The target is the sporulation protein YabP from Bacillales.

Target sequence: MLNRKLMEISGVLNVESFDSEEFLLETECGFLMIRGQNLHIKNLNLEQGLVAIEGLVSETAYIDGNAQSKTKGIFGKLFK

Starting nanobody, numbered sequentially rather than by an antibody scheme: EVQLVESGGGLVQAGGSLRLSCVASGIAIANENLAWYRQPPGNERDWVATIIGSKTQYADSVKGRFTVSRDNAKNTLYLQMNSLEPEDTATYYCWDLRRKIWGQGTLVTVSS

A model of the two together, with the target as the first chain:
Amino acid sequence: MLNRKLMEISGVLNVESFDSEEFLLETECGFLMIRGQNLHIKNLNLEQGLVAIEGLVSETAYIDGNAQSKTKGIFGKLFK
Amino acid sequence: EVQLVESGGGLVQAGGSLRLSCVASGIAIANENLAWYRQPPGNERDWVATIIGSKTQYADSVKGRFTVSRDNAKNTLYLQMNSLEPEDTATYYCWDLRRKIWGQGTLVTVSS
């Protein structure tokens, strides 16, 4: 039923990459991966460390520092 | 020292078009994450558009009318604004996401 949700993320230092199914954010707590469908940026205020993302969010996870070499499938879009 | 300098603002009639430029110095913009913001008179600064790599995102209020692009050879970020409306009147700023650097702004006035 609910297929359009607004997610606000704080402590965001940078938007590393995005597409409609995946966002990678650099945050004060590490890199945050957000997965879903029809994702897009609703608002961006990195001076305040805020990002608003709209879409259907299915998963969020912090990525450890070794992820690039061992989990290229997850970051395949980042290496292009 | 890193600087961003906007230009191309001016007075334009509603329905018109304008292209803004943001020339970077002290950095190469090729791989920078960049954005355009605008500050309407008497209001806070609003996000307009972002370019990260080759991918772009736009605020709902400008989607379909504005296009962001970059020319790496000229070290310049562009904002093409079409179908301008009086509500687009603002000072426009470019912003480097990682470096947290603003330009000085360029004023766009859209008359009816």

Every structure and binding outcome here was predicted by computation, and none was measured.

## Design 1

The nanobody received four swaps: Asn33 to Arg in CDR1, Ile52 to Phe and Tyr58 to Phe in CDR2, and Leu97 to Lys in CDR3. Asn33 had hydrogen-bonded to the target's Asn14 and Val15 backbone. Ile52 had packed against YabP's Val15 and Phe18, Tyr58 had grazed its Ile41, and Leu97 had rested on its Leu44 and Leu46.

This design was predicted to bind far worse than the start, with no reliable pose. Putting a charge against two leucines may have been costly, but no swap could be judged separately.

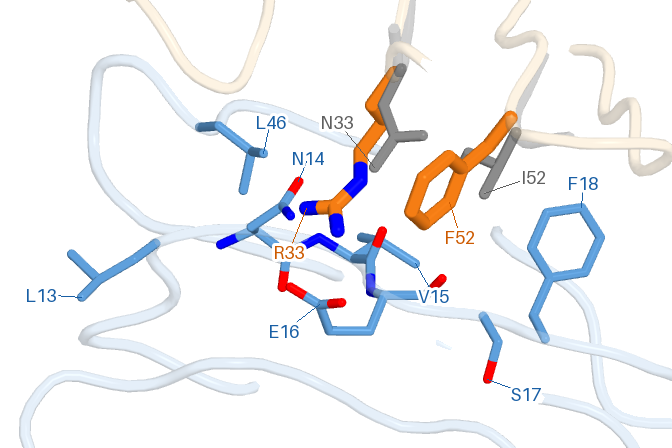
Ile52 to Phe and Asn33 to Arg, overlaid on the earlier pose near target Asn14, Val15 and Phe18, with old side chains gray, new ones orange and the target blue. Only one of the repeated predictions is pictured each time, with dashes for its possible hydrogen bonds; the description keeps to bonds found in a majority of the models.

## Design 2

Asn33 to Gln, Tyr58 to Leu and Leu97 to Lys revisited those sites, alongside Gln57 to Tyr. Gln57, in CDR2, had lain against the target's Phe18, His40 and Ile41 and hydrogen-bonded to the Ile41 backbone.

Predicted binding was far worse, and the nanobody could not be placed confidently. Gln keeps Asn's amide but lengthens it, while Tyr replaces an amide with a ring, so either might have disturbed a backbone hydrogen bond.

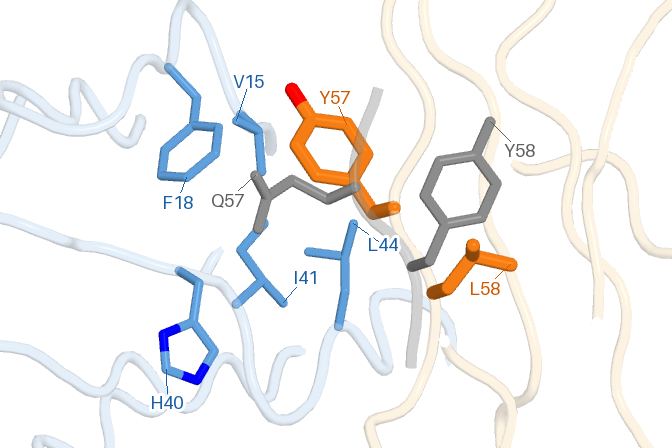
Gln57 to Tyr and Tyr58 to Leu beside target Phe18, His40 and Ile41.

## Design 3

Lys55 to Gln was made alone. This CDR2 lysine had packed on the target's Phe18, hydrogen-bonded to its backbone and formed a salt bridge with Asp19.

The design was predicted to bind about as well as the start, which remained the current lead. Gln55 kept only the packing. The polar contacts apparently added little, perhaps because water competes well for exposed charges.

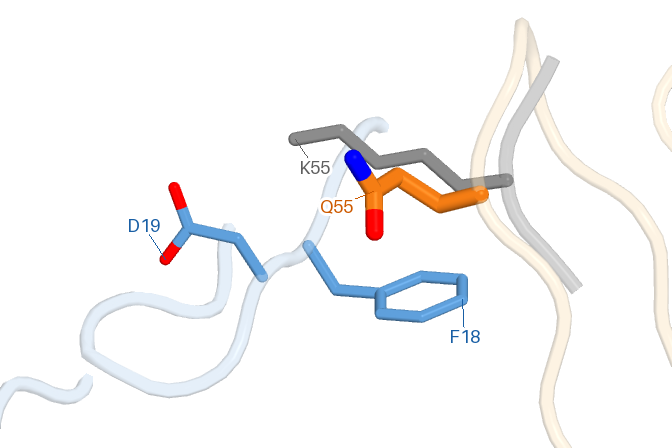
Lys55 to Gln beside target Phe18 and Asp19.

## Design 4

Arg98 to Lys changed a CDR3 residue that only brushed the target's Asn14 and Glu16.

Predicted binding was essentially unchanged, and the swap was not kept. Lys98 still grazed Asn14, suggesting that either long, positive side chain suited this peripheral spot.

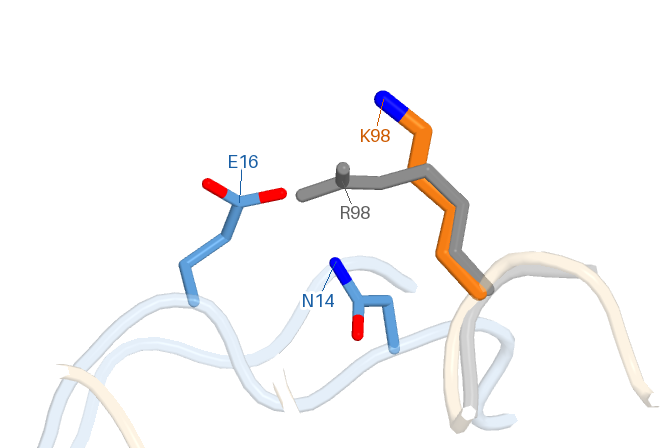
Arg98 to Lys near target Asn14 and Glu16.

## Design 5

Ile52 to Leu and Gln57 to Met altered the residues against the target's Val15, Phe18 and Ile41. Leu97 to Met changed the partner of its Leu44 and Leu46, and Arg98 to Ser shortened a marginal contact.

The combination was predicted to bind far worse and gave no trustworthy pose. Positions 52 and 97 stayed hydrophobic, so altered shape or the loss of Gln57's amide may have mattered.

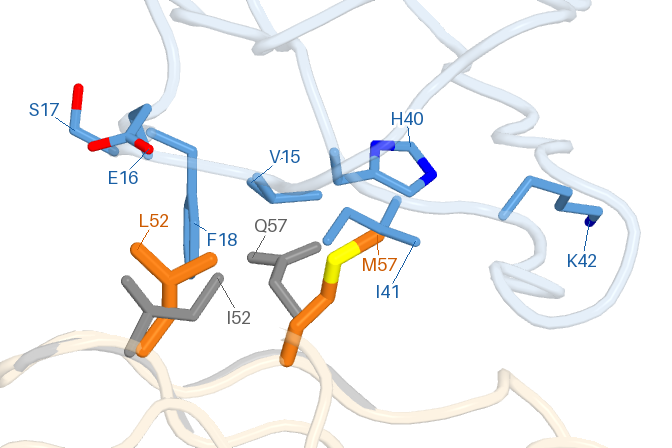
Gln57 to Met and Ile52 to Leu, overlaid on the earlier pose near target Val15, Phe18 and Ile41.

## Design 6

Thr56 to Val, Gln57 to Arg and Tyr58 to Pro rewrote the stretch facing the target's Phe18 and Ile41, where Thr56 had only skimmed Phe18. Leu97 to Val trimmed the side chain on YabP's leucine pair.

The model predicted far worse binding, without a dependable pose. Proline could have distorted the nanobody's strand, although the other swaps were also plausible causes.

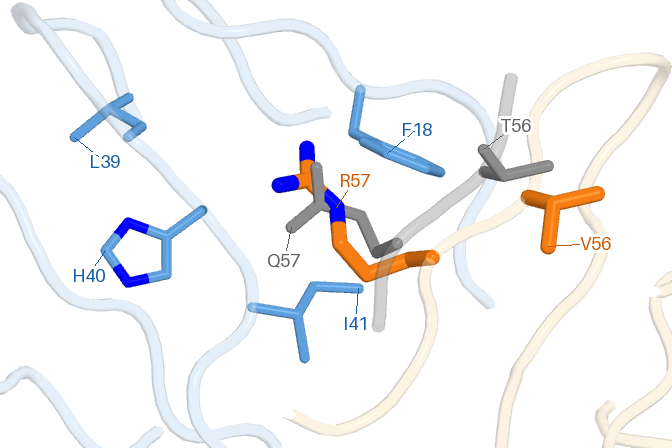
Gln57 to Arg and Thr56 to Val beside target Phe18, His40 and Ile41.

## Design 7

Asn33 to Asp and Leu97 to Arg put charges where the old residues had met the target's Asn14 and Val15, and Leu44 and Leu46, respectively. Ile52 to Val and Tyr58 to Gln shrank side chains near its Phe18 and Ile41.

This too was predicted to bind far worse, and its placement was uncertain. Asp cannot donate a hydrogen bond as Asn does, and Arg suits a hydrophobic patch poorly; either could have contributed.

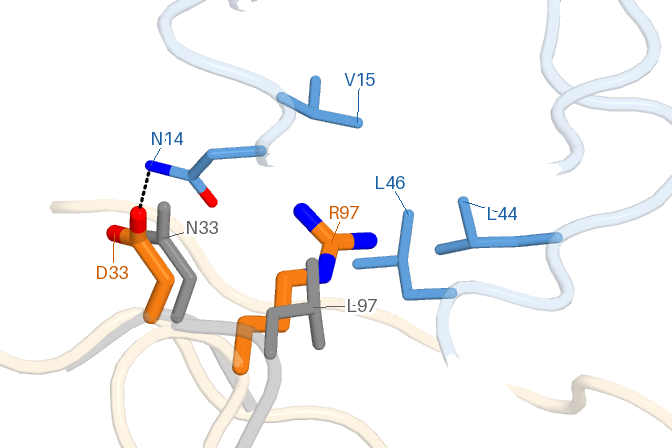
Leu97 to Arg and Asn33 to Asp near target Asn14, Val15, Leu44 and Leu46.

## Design 8

Ile52 to Asn, Tyr58 to Gly and Leu97 to Ile changed the contacts with the target's Phe18, Ile41 and leucine pair. Lys100 to Leu replaced a CDR3 residue that had packed on YabP's Leu46 and hydrogen-bonded to its Leu13 backbone.

Far worse binding was predicted, and no convincing complex emerged. A polar residue against Val15 and Phe18 was one possible liability among several.

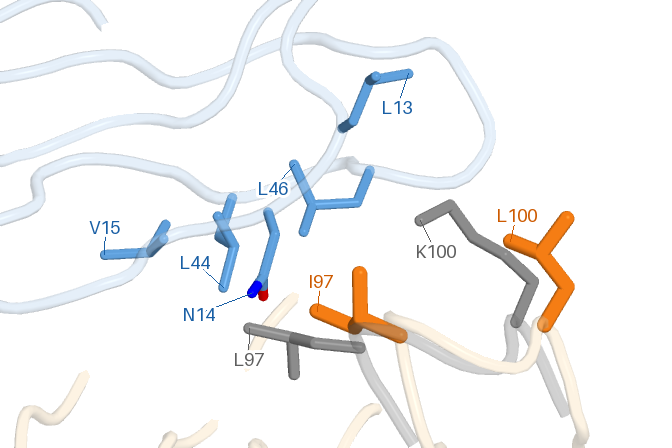
Leu97 to Ile and Lys100 to Leu, overlaid on the earlier pose near target Leu13, Leu44 and Leu46.

## Design 9

Gln57 to Leu stood alone, at the residue that lay against the target's Phe18, His40 and Ile41 and bonded to the Ile41 backbone.

It was predicted to bind far worse, with no credible pose. Leu can pack, but its side chain cannot hydrogen-bond, so this stretch of target strand probably needed an amide with Gln's reach. That would also fit the designs carrying Tyr, Met or Arg here.

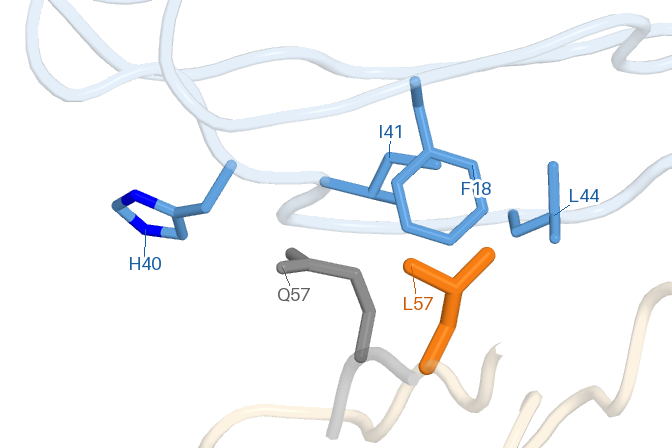
Gln57 to Leu beside target Phe18, His40 and Ile41.

## Design 10

Thr50 to Ala shortened a CDR2 residue that had packed on the target's Leu44. Ile52 to Phe, Thr56 to Ser and Gln57 to Gly changed the side chains around its Phe18.

The design was predicted to bind worse, again without a secure pose. Losing Gln57 was a likely contributor, though the contacts did not explain why the drop was smaller than with Leu alone.

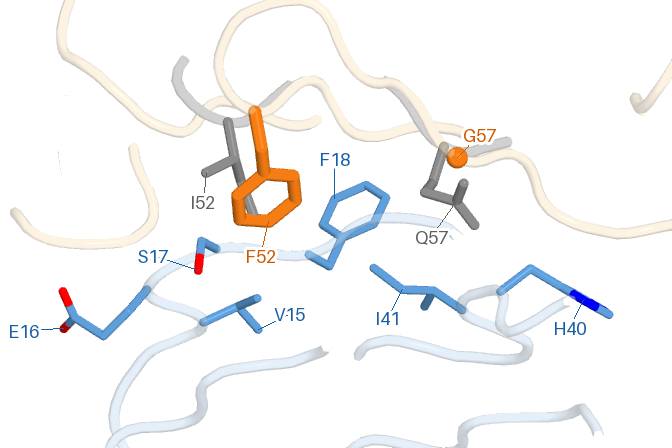
Ile52 to Phe and Gln57 to Gly near target Val15, Phe18 and Ile41.

## Design 11

Lys100 to Trp put a large aromatic where lysine had touched the target's Leu46 and Leu13 backbone.

Predicted binding fell far below that of the current lead, still the starting design. No pose was reliable enough to interpret, but this site may need a flexible side chain rather than a rigid ring.

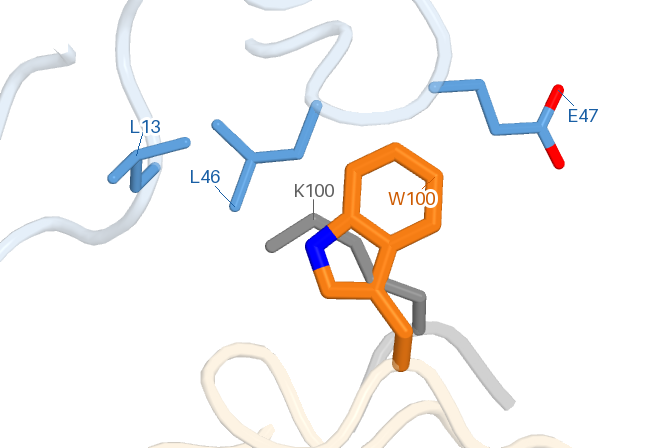
Lys100 to Trp near target Leu13, Leu46 and Glu47.

## Design 12

Gly53 to Arg added a CDR2 side chain where there had been no steady contact. With it came Lys55 to Gln at the target's Phe18 and Asp19, and Tyr58 to Val and Arg98 to Lys, where the old residues had grazed its Ile41 and its Asn14 and Glu16, respectively.

This design was predicted to bind better and became the current lead, carrying all four swaps forward. Arg53 and Ile52 both gained packing on the target's Ser17. Gln55 stayed on Phe18, Lys98 settled against Asn14, and Val58 made no steady contact. Since Gln55 and Lys98 had each been neutral alone, Arg53's extra coverage of the strand was an attractive explanation, but Val58 or the combination could have been responsible.

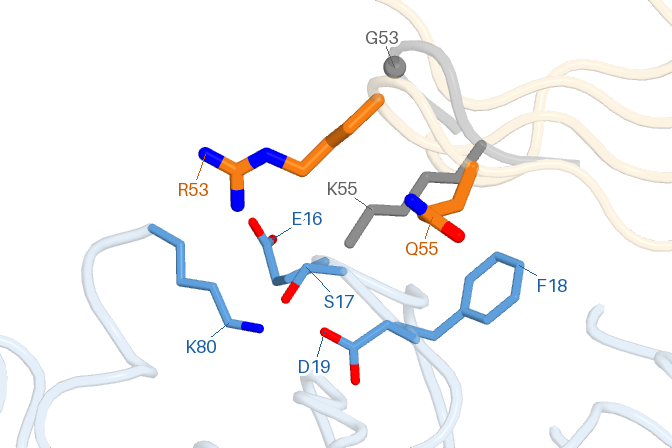
Lys55 to Gln and Gly53 to Arg beside target Glu16, Ser17, Phe18 and Asp19.

## Design 13

Asn33 to Phe, Thr50 to Val, Ile52 to Thr and Lys98 to Leu were made together. In the current lead, Asn33 bonded to the target's Val15 backbone, Thr50 touched its Leu44, Ile52 covered its Val15, Ser17 and Phe18, and Lys98 lay on its Asn14.

The result was predicted to bind far worse and had no well-defined pose. Removing Asn33's amide while making position 52 polar probably mismatched this strand's chemistry.

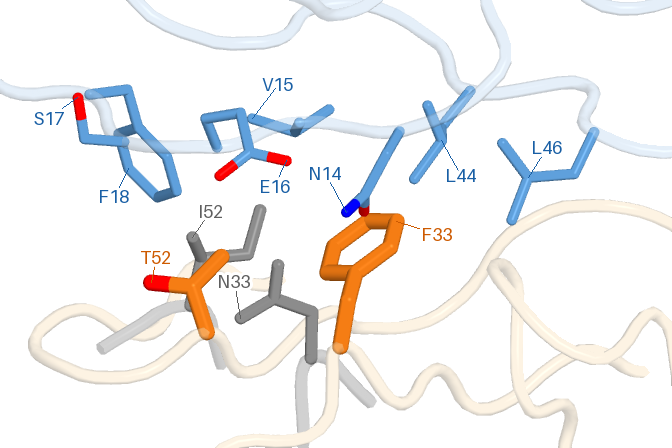
Asn33 to Phe and Ile52 to Thr near target Asn14, Val15, Ser17 and Phe18.

## Design 14

Thr50 to Phe, Ile52 to Tyr and Arg53 to His placed rings at positions that had touched the target's Leu44, Val15, Ser17 and Phe18. Lys98 to Leu again changed the partner of its Asn14.

Binding was predicted to be far worse, with the nanobody's position unresolved. Crowding in CDR2 was a reasonable guess, though no swap was isolated.

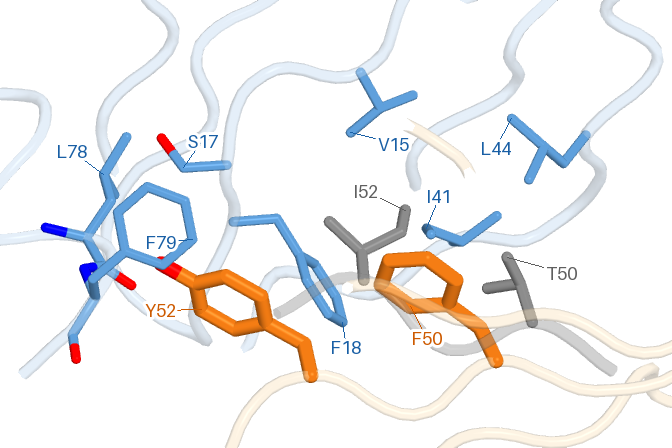
Ile52 to Tyr and Thr50 to Phe near target Val15, Phe18 and Leu44.

## Design 15

Trp95 to Asn replaced a large CDR3 residue that, in the current lead, packed against the target's Leu46.

The design was predicted to bind better and took over as the current lead. Asn95 merely brushed the target's Glu47. Ile52 lost its contact with YabP's Ser17, Leu97 lost one with its Val15, and Lys100 no longer bonded to its Leu13 backbone. These losses did not explain the gain; a smaller, polar residue may simply have sat more easily beside the target's Leu46–Glu47 loop.

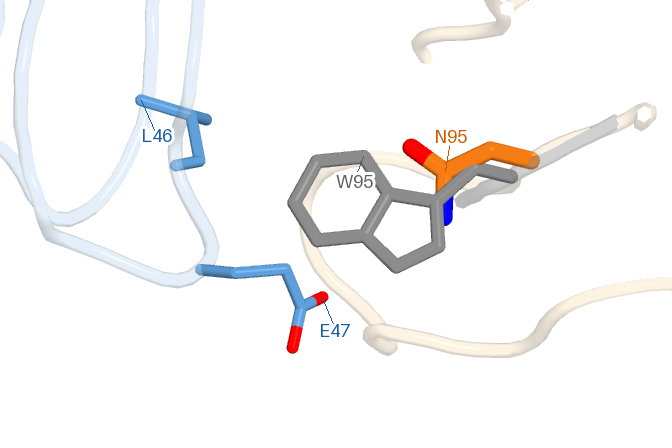
Trp95 to Asn beside target Leu46 and Glu47.

## Design 16

Leu97 to Gly removed the side chain resting on the target's Leu44 and Leu46.

The prediction was for far worse binding. Gly97 lost Leu44 and hardly reached Leu46, suggesting that this hydrophobic patch needed filling, although glycine could also have loosened CDR3.

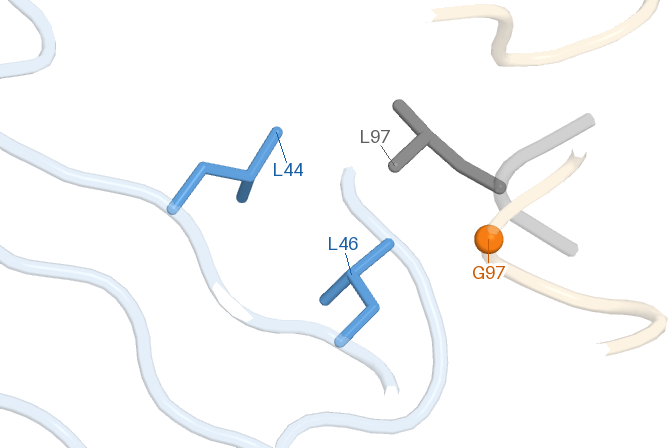
Leu97 to Gly beside target Leu44 and Leu46.

## Design 17

Lys100 to Pro changed a residue that now only skimmed the target's Leu46 and Glu47.

It was predicted to bind far worse than the current lead. Pro100 packed on Glu47, but the nanobody's framework Tyr37 lost its hydrogen bond to the target's Leu44 backbone. Proline may have reshaped CDR3 and shifted the interface; like the Trp result, this suggested that flexibility mattered here.

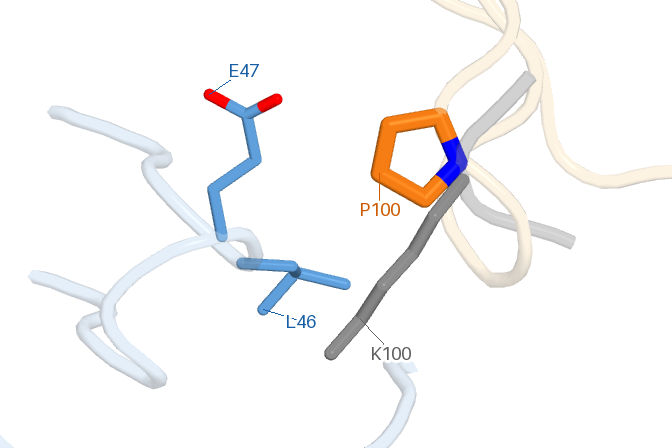
Lys100 to Pro beside target Leu46 and Glu47.

## Design 18

Arg53 to Leu replaced a residue that now hydrogen-bonded to the target's Glu16 backbone and packed on its Ser17. Gln55 to Asn and Thr56 to Asn changed a firm and a faint contact with its Phe18, and Lys98 to Arg changed the residue on its Asn14.

This design was predicted to bind far worse. Leu53 packed on the target's Phe79 instead, and the nanobody's Trp47 lost contact with YabP's Lys42. Asn56 still grazed Phe18, while Asn55 gained a hydrogen bond to its backbone and Arg98 a salt bridge with Glu16. Those gains apparently could not offset the losses, of which Arg53's hold on the strand was the likeliest to matter.

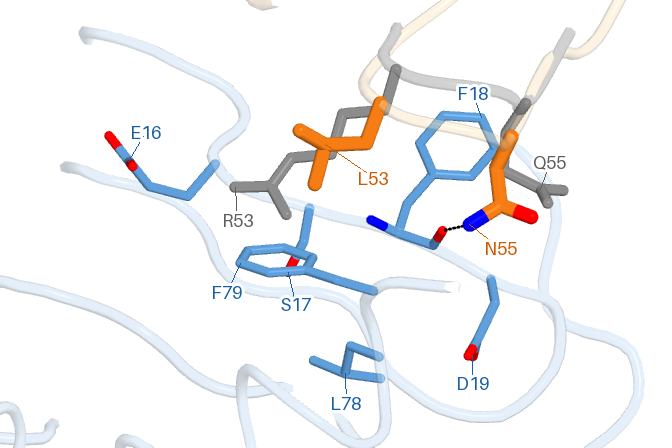
Arg53 to Leu and Gln55 to Asn near target Glu16, Ser17, Phe18 and Phe79.

## The final design

Design 15 was the best overall, carrying Gly53 to Arg, Lys55 to Gln, Tyr58 to Val, Trp95 to Asn and Arg98 to Lys. It was predicted to bind far better than the start, with moderate confidence in the interface.

Final sequence: EVQLVESGGGLVQAGGSLRLSCVASGIAIANENLAWYRQPPGNERDWVATIIRSQTQVADSVKGRFTVSRDNAKNTLYLQMNSLEPEDTATYYCNDLKRKIWGQGTLVTVSS

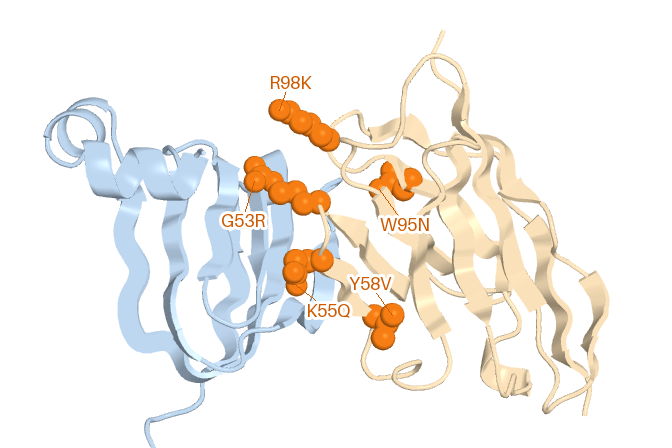
The final complex, with the target pale blue, the nanobody pale orange and changed side chains as orange spheres.

## What YabP wants from a binder

The predictions favored pairing hydrophobic packing with hydrogen bonds to YabP's strand backbones. Along the target's Asn14–Phe18 strand, they favored a short amide at nanobody position 33, a branched hydrophobe at 52 and a long hydrogen-bond donor at 53, though these positions changed only in combinations. Lys or Gln served at 55, and Arg or Lys at 98.

Along the target's His40–Glu47 stretch, single swaps supported Gln57 against the Ile41 backbone, Leu97 over Leu44 and Leu46, a flexible Lys100, and a small polar Asn rather than Trp at 95. The nanobody's Thr50 packed on Leu44, and its untested framework residues completed the interface: Trp47 across Ile41–Leu44, Tyr37 at the Leu44 backbone, Asp60 paired with Lys42 (though close to the like-charged Glu54), and Trp102 at Glu47.

The predictions argued against removing Gln57's amide, emptying position 97, putting Trp or Pro at 100, or replacing several established contacts at once. They gave little reason to chase salt bridges with the target's Glu16 or Asp19.